Side-chain replacements in a minibinder against a ricin B lectin domain

The target is a ricin B lectin domain-containing protein from an unclassified Bradyrhizobium.

Target sequence: MPANKSTVLPDKGPYNFQVLRGLNSARSLLSCKSSGSVDLFDADDGSGRQIWSAEEVPDFPGVYNIKMQTGTDPTKMYLSCSVDGTTVNLIANDDLSGRQRWRFVPANSPICDYYNILVVGGTEKGRVYLSCSADGEKVDLIETDDGSGRQRWQAQKTST

Starting binder, 86 residues: MKYLAEADFEAIYKGEKVKVKAELQPLEEKEDTIENLLRLRFKHKNKKISFFIPAFDIKKKDIKKAFIKKAKKYLKKKGLTVIKVN

Modelled complex:
């Protein structure tokens, strides 16, 4: 079983990131509101707020900044999280806390490529898995892939 | 990435004709069904718009028919009226 390609994406994007399962609504795309507040949304609506780059951190192979392409205030570009792991947000830069640094770990699918997305560090014990509520209204971190599907993300290249 | 099915639609969106590409991507094969993701994408006023339908099951023997039906229903919900399927 090949399991070791999880830490390298094919290129920096741009991507839509989609939760595959465990939702009770159509809100499945990693997104932000025009205010910069992170949630899920049901479309890539052309605003830029559902389009991300994944850029490898210099000197840290397999570790990425996840950055908003457009559609927000320039000071809200880097996917980040609170120390307690209960909120996910956007901030202006990589502040070296670890909380803007992410790994992509394959969730093993023979048909499509999808990942657990894990913050590298800087959070309180155990909260590292990018996750969402079943209705897609909240994005946060949890301690594990709990089998709901909501910690499993597909990285879809934006077409054309 | 391989698609289980694809289709092109002509639809009316906000009074304008648009071409919609529908792409059905398999996630997991089960005994009688295949679980899939459906992406619907089109261009309107120079913006690329994509809808992503969360995972759903399709019976193996009715894939194309069920796919088109699901796509048309969702497009209508989003304000696109399909006028032709290719």
């Amino acid at each position: 079983m090949p399991a070791n390609k999880s830490t390298v994406l094919p290129d920096k994007g741009p991507y839509n990131f989609q939760v595959l399962r465990g939702l009770n609504s159509a809100r499945s795309l990693l997104s932000c509101k025009s205010s910069g507040s992170v949630d899920l949304f049901d479309a890539d609506d052309g605003s830029g707020r559902q389009i991300w780059s994944a850029e490898e951190v210099p000197d840290f192979p397999g570790v990425y900044n996840i950055k908003m392409q457009t559609g927000t205030d320039p000071t809200k570009m880097y996917l980040s999280c609170s120390v307690d792991g209960t909120t996910v947000n956007l901030i202006a830069n990589d502040d070296l806390s670890g909380r803007q640094r992410w790994r992509f770990v394959p969730a093993n699918s023979p048909i499509c490529d999808y990942y657990n997305i894990l913050v590298v560090g800087g959070t309180e014990k155990g909260r590292v898995y990018l996750s969402c509520s079943a209705d897609g209204e909240k994005v946060d971190l949890i301690e594990t892939d709990d089998g709901s599907g909501r910690q499993r993300w597909q990285a879809q290249k934006t077409s054309t | 990435m391989k698609y289980l099915a694809e289709a092109d639609f002509e639809a009316i969106y906000k009074g304008e004709k648009v071409k919609v590409k529908a792409e059905l991507q398999p996630l997991e094969e089960k005994e009688d069904t295949i679980e899939n993701l459906l992406r619907l994408r089109f261009k309107h006023k120079n913006k690329k718009i994509s809808f992503f339908i969360p995972a759903f099951d399709i019976k193996k023997k009715d894939i194309k028919k069920a796919f088109i039906k699901k796509a048309k229903k969702y497009l209508k919900k989003k304000g696109l009226t399909v006028i032709k399927v290719n």

Every structure here is computed, and each verdict on binding is a prediction drawn from those structures rather than a measurement.

Mutant 1. In our computational screen, replacing I with Y at binder position 49 and K with R at position 78 is predicted to weaken binding relative to the parent, the best design so far. In the parent, strand residue I49 grazes target D44 and D45, while helix residue K78 forms a salt bridge with target D42. The mutant has no reliably modelled placement on the target, so its contacts cannot explain the loss. The parent stays.

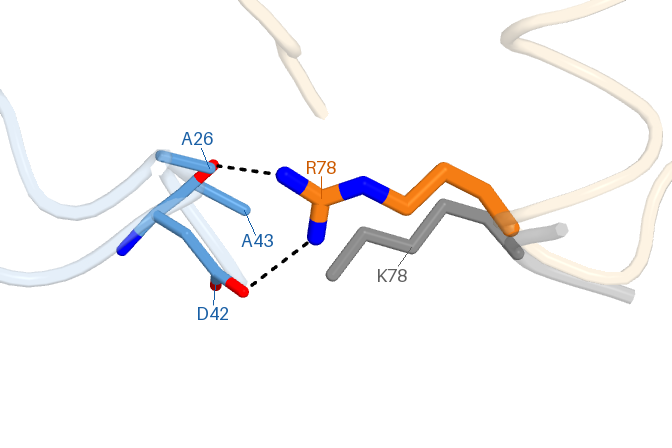
K to R at position 78 near target A26, D42 and A43, with the old side chain gray, the new one orange and target residues blue. Only one of the repeated predictions is pictured each time, with dashes for its possible hydrogen bonds; the description keeps to bonds found in a majority of the models.

Mutant 2. The combination of F to M at position 52 and K to R at position 78 is predicted to be favorable for binding. Strand residue F52 rests against target N16, Q18 and L29; the flexible M52 keeps N16 and L29. R78 preserves the salt bridge to target D42, and binder A55 gains a backbone hydrogen bond with target L20. Methionine may let the strand settle better, though neither replacement is isolated. Since R78 is tolerated here, Y49 is the likelier problem in mutant 1. This mutant becomes the parent.

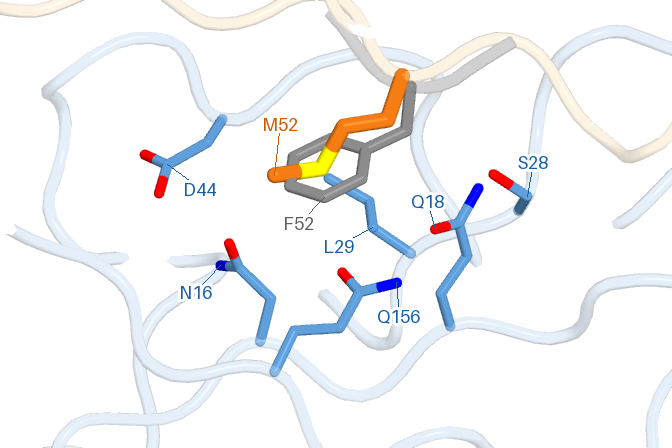
F to M at position 52, with target N16, Q18, S28 and L29.

Mutant 3. E to K at position 28 renders the binder neither more nor less potent in the prediction. Reversing the charge on this strand removes a salt bridge with target R21 and leaves only a faint contact with target I111. New contacts, including binder F56 against R21 and binder K47 against target G46, may compensate. The parent is retained.

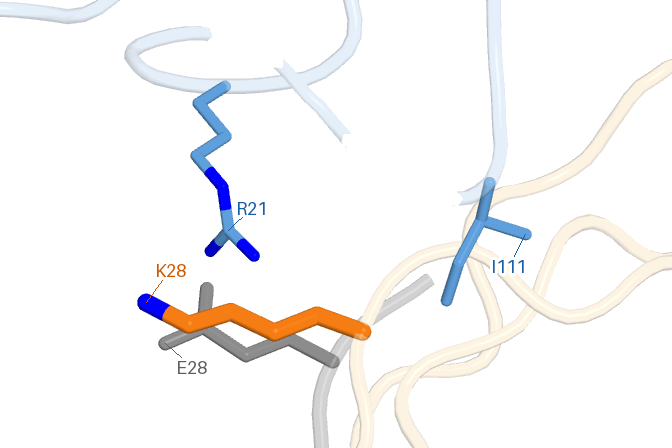
E to K at position 28, with target R21 and I111.

Mutant 4. With L to F at position 37 and S to H at position 50, predicted affinity is maintained. The larger F37 lies against target L20, which L37 only skims. H50 keeps the hydrogen bond that S50 makes with target D44, a bond between backbones that needs no particular side chain. Binder P54 also meets target L20 and L23, but the added contact brings no clear advantage, and the parent stays.

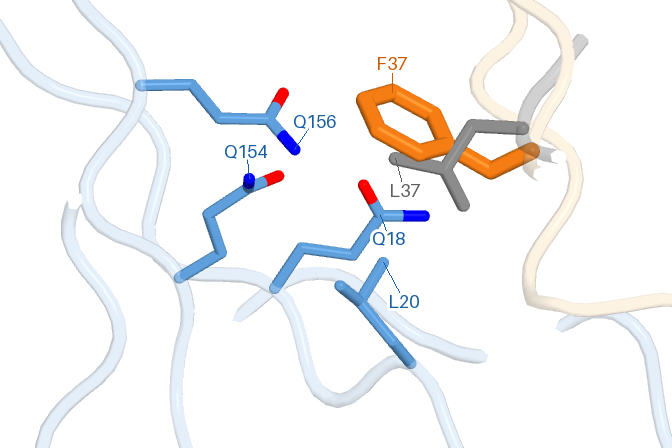
L to F at position 37, with target Q18, L20, Q154 and Q156.

Mutant 5. The variant with K to E at position 48 and F to A at position 51 loses modelled binding strength against the parent. On this strand, the F51 ring covers target A43, which the small A51 hardly reaches. Position 48 remains peripheral but now carries a negative charge near target D44. Lost nonpolar contact and charge repulsion are both plausible causes. The pair is discarded.

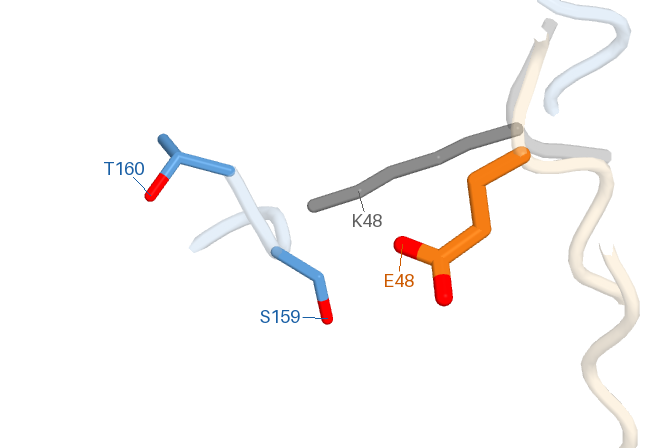
K to E at position 48, with target S159 and T160.

Mutant 6. The single replacement S to T at position 50 is predicted to strengthen binding. The backbone hydrogen bond to target D44 persists. Elsewhere, binder R39 gains a hydrogen bond to target Q156 and binder F56 settles against target L20 and R21, while binder A55 loses its backbone bond to L20. Threonine branches at its beta carbon and favors extended strands, so it may steady the backbone that meets D44. T50 is carried forward.

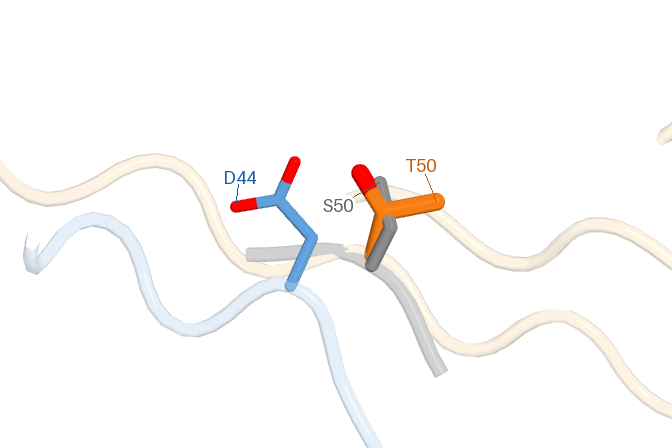
S to T at position 50, with target D44.

Mutant 7. Together, E to F at position 28 and R to N at position 78 are strongly unfavorable for predicted binding. F28 keeps the contact of E28 with target P110 but cannot form its salt bridge with target R21. The short, neutral N78 gives up the bridge to target D42 and finds no lasting partner. Since mutant 3 tolerates losing the bridge at 28, the loss at 78, or both losses together, may matter more. The parent stands.

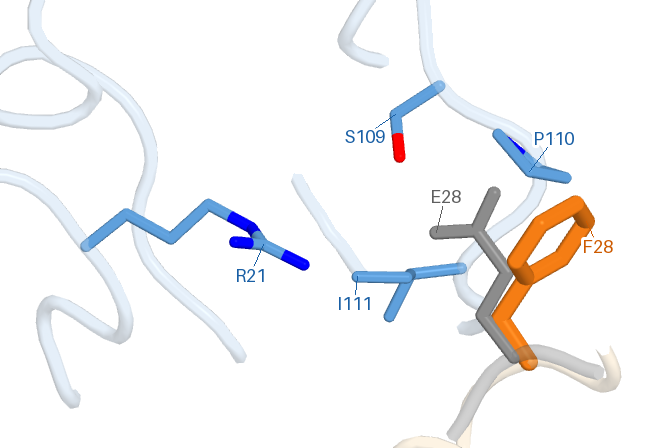
E to F at position 28, with target R21, P110 and I111.

Mutant 8. Replacing E with F at position 35 and F with M at position 56 renders the binder far less potent in the model. Strand residue E35 pairs its charge with target R21, whereas F35 merely leans on it. On another strand, F56 covers target L20 and R21, but M56 makes no persistent contact. R21 thus loses both a charge partner and an existing neighbor, and either could contribute. Neither replacement is kept.

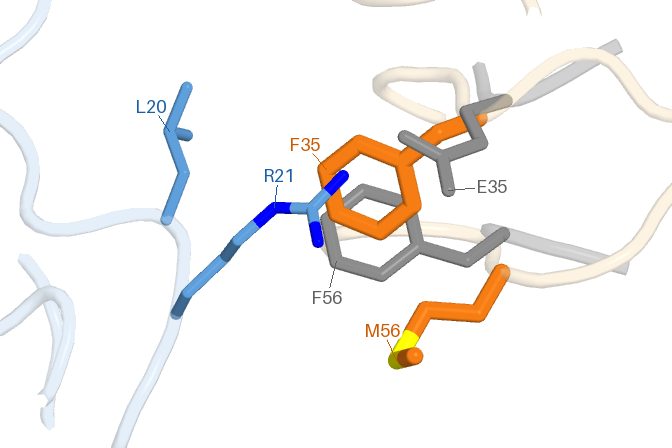
E to F at position 35 and F to M at position 56, with target L20 and R21.

Mutant 9. With E to D at position 35 and L to S at position 37, predicted affinity worsens sharply. D35 still forms the salt bridge to target R21, and S37, like L37, only brushes target Q18 and L20. Binder L27, E28 and R39 lose their contacts with target I111, P110 and Q156, respectively. The shorter aspartate may hold its bridge only by shifting the binder, though S37 could also contribute. The parent is unchanged.

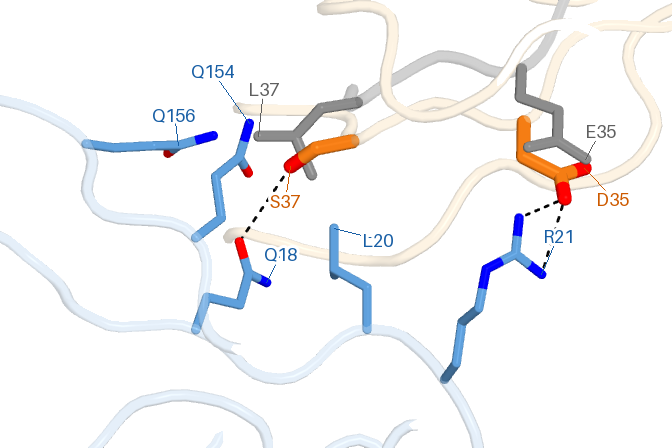
L to S at position 37 and E to D at position 35, with target Q18, L20 and R21.

Mutant 10. The variant with L to S at position 37 and Y to E at position 74 gains modelled binding strength over the parent. S37 has only slight contact with target L20, and helix position 74 has no consistent contact before or after, so the effect appears indirect. Binder M52 gains contact with target Q18 and a backbone hydrogen bond to target S28, which binder P54 now also touches. Binder R39 and F56 lose their contacts. Both replacements enter the parent, with credit undivided, and the tolerance of S37 points toward D35 as the trouble in mutant 9.

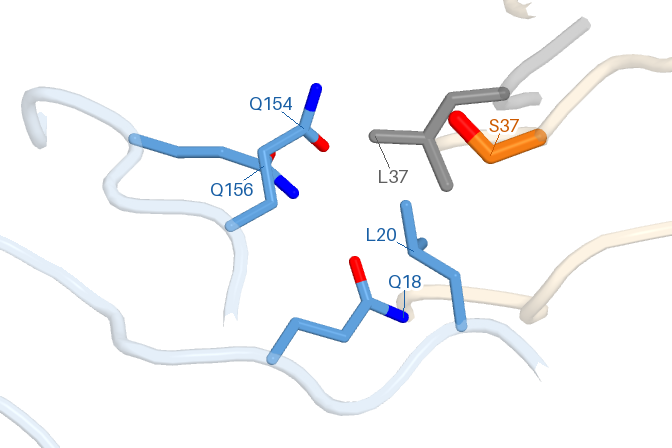
L to S at position 37, with target Q18, L20, Q154 and Q156.

Mutant 11. L to Q at position 27 with F to Y at position 51 is predicted to weaken binding greatly. Strand residue L27 sits against the nonpolar target residues L20 and I111. Q27 keeps L20 but trades I111 for target C112 and hydrogen bonds to target Y114 and Q154. Y51 still covers target A43, although binder I49 leaves target D45. The new hydrogen bonds may not repay the cost of taking an amide out of water, and the added hydroxyl at 51 may also hurt. The parent stays.

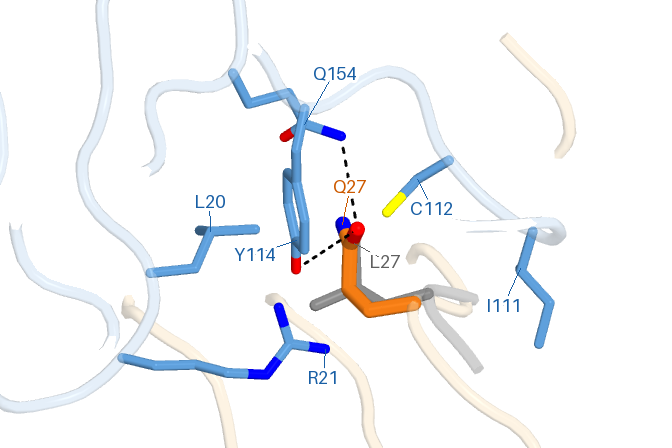
L to Q at position 27, with target L20, I111, C112, Y114 and Q154.

Mutant 12. The pair E to K at position 28 and R to K at position 39 is unfavorable for computed binding. K28 loses the salt bridge to target R21 and the contact with target P110. Strand residue K39 hydrogen-bonds to target Q156, which R39 only approaches in this parent. K28 is neutral in mutant 3, so either this parent depends more on E28 or K39 carries its own cost. Both are dropped.

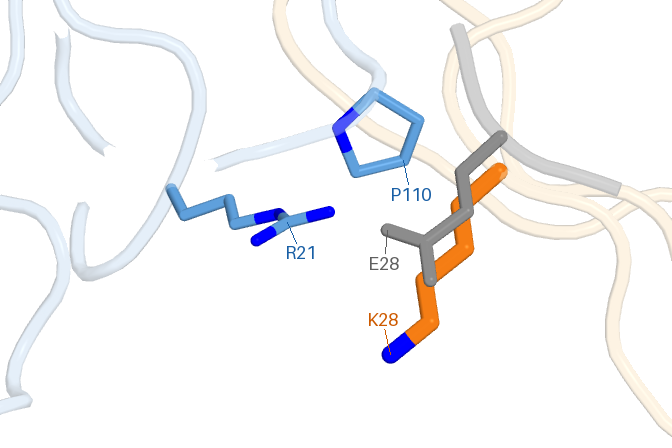
E to K at position 28, with target R21 and P110.

Mutant 13. Y to V at position 3 with K to R at position 48 leaves the binder about equally potent in the prediction. Loop position 3 has no stable contact with the target in either form. R48 keeps the positive charge and, like K48, skirts target D44, D45 and G46. Binder R41 gains a hydrogen bond to target S159 without evident benefit. The parent is retained.

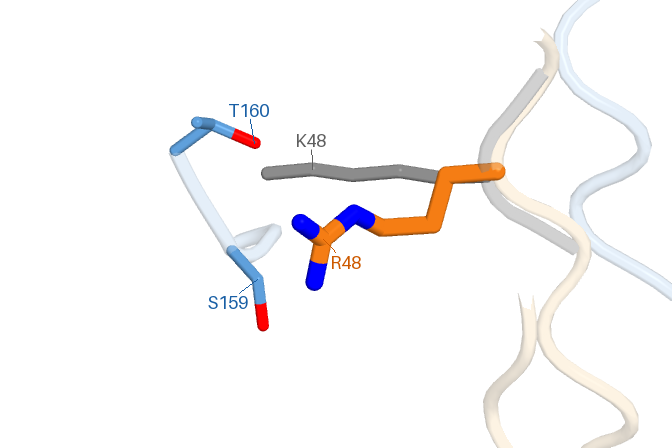
K to R at position 48, with target S159 and T160.

Mutant 14. With E to Y at position 35 and K to R at position 48, predicted affinity falls steeply. The model no longer places the binder with confidence, so new contacts cannot be read. Because R48 is tolerated in mutant 13, the likely cause is Y35, which lacks the charge for the parent's salt bridge with target R21. The mutant is set aside.

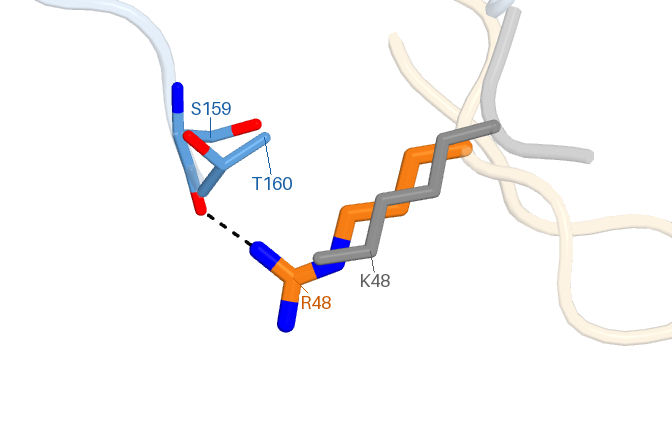
K to R at position 48, with target S159 and T160.

Mutant 15. The variant with T to S at position 50 and P to E at position 54 loses predicted strength against the parent. S50 keeps the backbone bond to target D44 but undoes the replacement favored in mutant 6. Loop residue P54 nestles among target L20, L23 and S28, whereas E54 retains only L20. A flexible, charged residue probably suits this leucine patch less well than a rigid nonpolar ring, though both replacements may contribute. The parent stays.

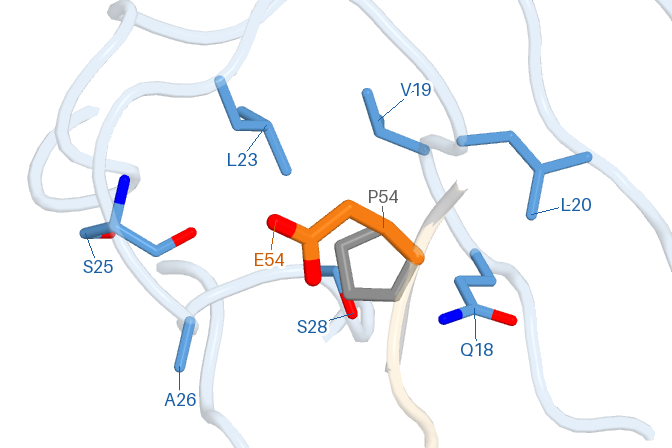
P to E at position 54, with target L20, L23 and S28.

Mutant 16. T to Y at position 50 with A to L at position 55 is predicted to weaken binding markedly. The backbone bonds from position 50 to target D44 and from loop position 55 to target L20 survive. Y50 adds contact with D44, and L55 adds contact with target R21. These contacts do not explain the loss, although bulky groups might shield the charged residues from water without pairing with them. Neither replacement is kept.

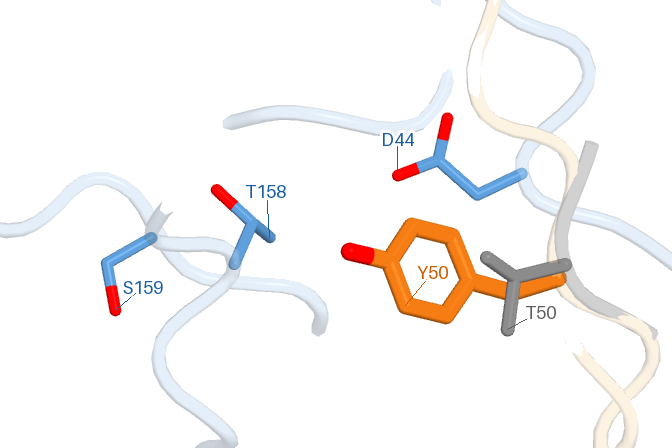
T to Y at position 50, with target D44, T158 and S159.

Mutant 17. On its own, K to R at position 48 is neutral for predicted binding. Both side chains stay in loose contact with target D44, D45, G46 and S159, without forming a salt bridge. This supports assigning the loss in mutant 14 to Y35. The parent stays.

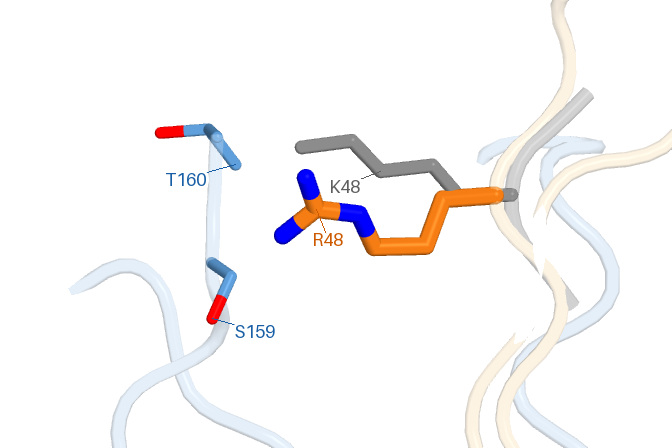
K to R at position 48, with target S159 and T160.

The best design overall is mutant 10, which carries S37, T50, M52, E74 and R78. It is predicted to bind far better than the starting design, with a confidently modelled interface.

Final binder: MKYLAEADFEAIYKGEKVKVKAELQPLEEKEDTIENSLRLRFKHKNKKITFMIPAFDIKKKDIKKAFIKKAKKELKKRGLTVIKVN

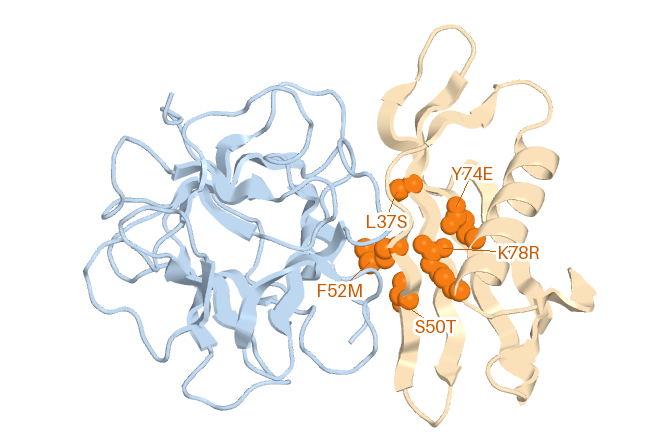
The final complex, with the target pale blue, the binder pale orange and side chains that differ from the start as orange spheres.

The predictions favor a binder whose residues 49 to 55 run along the target, making backbone hydrogen bonds from position 50 to target D44, from 52 to target Q18 and S28, and from 55 to target L20. Threonine is preferred to serine at 50. The favored designs have a flexible methionine at 52 against target N16, Q18 and L29, isoleucine at 49 beside target D45, and phenylalanine at 51 over target A43. Around target L20, the predictions favor nonpolar side chains of modest size: leucine at 27, proline at 54 and alanine at 55.

Target R21 is best served by glutamate at binder position 35, since every mutant that alters it, even to aspartate, is predicted to bind far worse. Glutamate at 28 offers a second, apparently less essential partner. A positive residue at 78 seems worth keeping near target D42, although that salt bridge is not among the final design's main contacts. Position 37 can be small, and 48 accepts lysine or arginine.

Judging from paired replacements, the predictions argue against polar residues at 27 and 54, tyrosine at 49, 50 or 51, leucine at 55, and alanine at 51 alongside an acid at 48. Extra contacts or hydrogen bonds do not by themselves improve predicted binding to this target.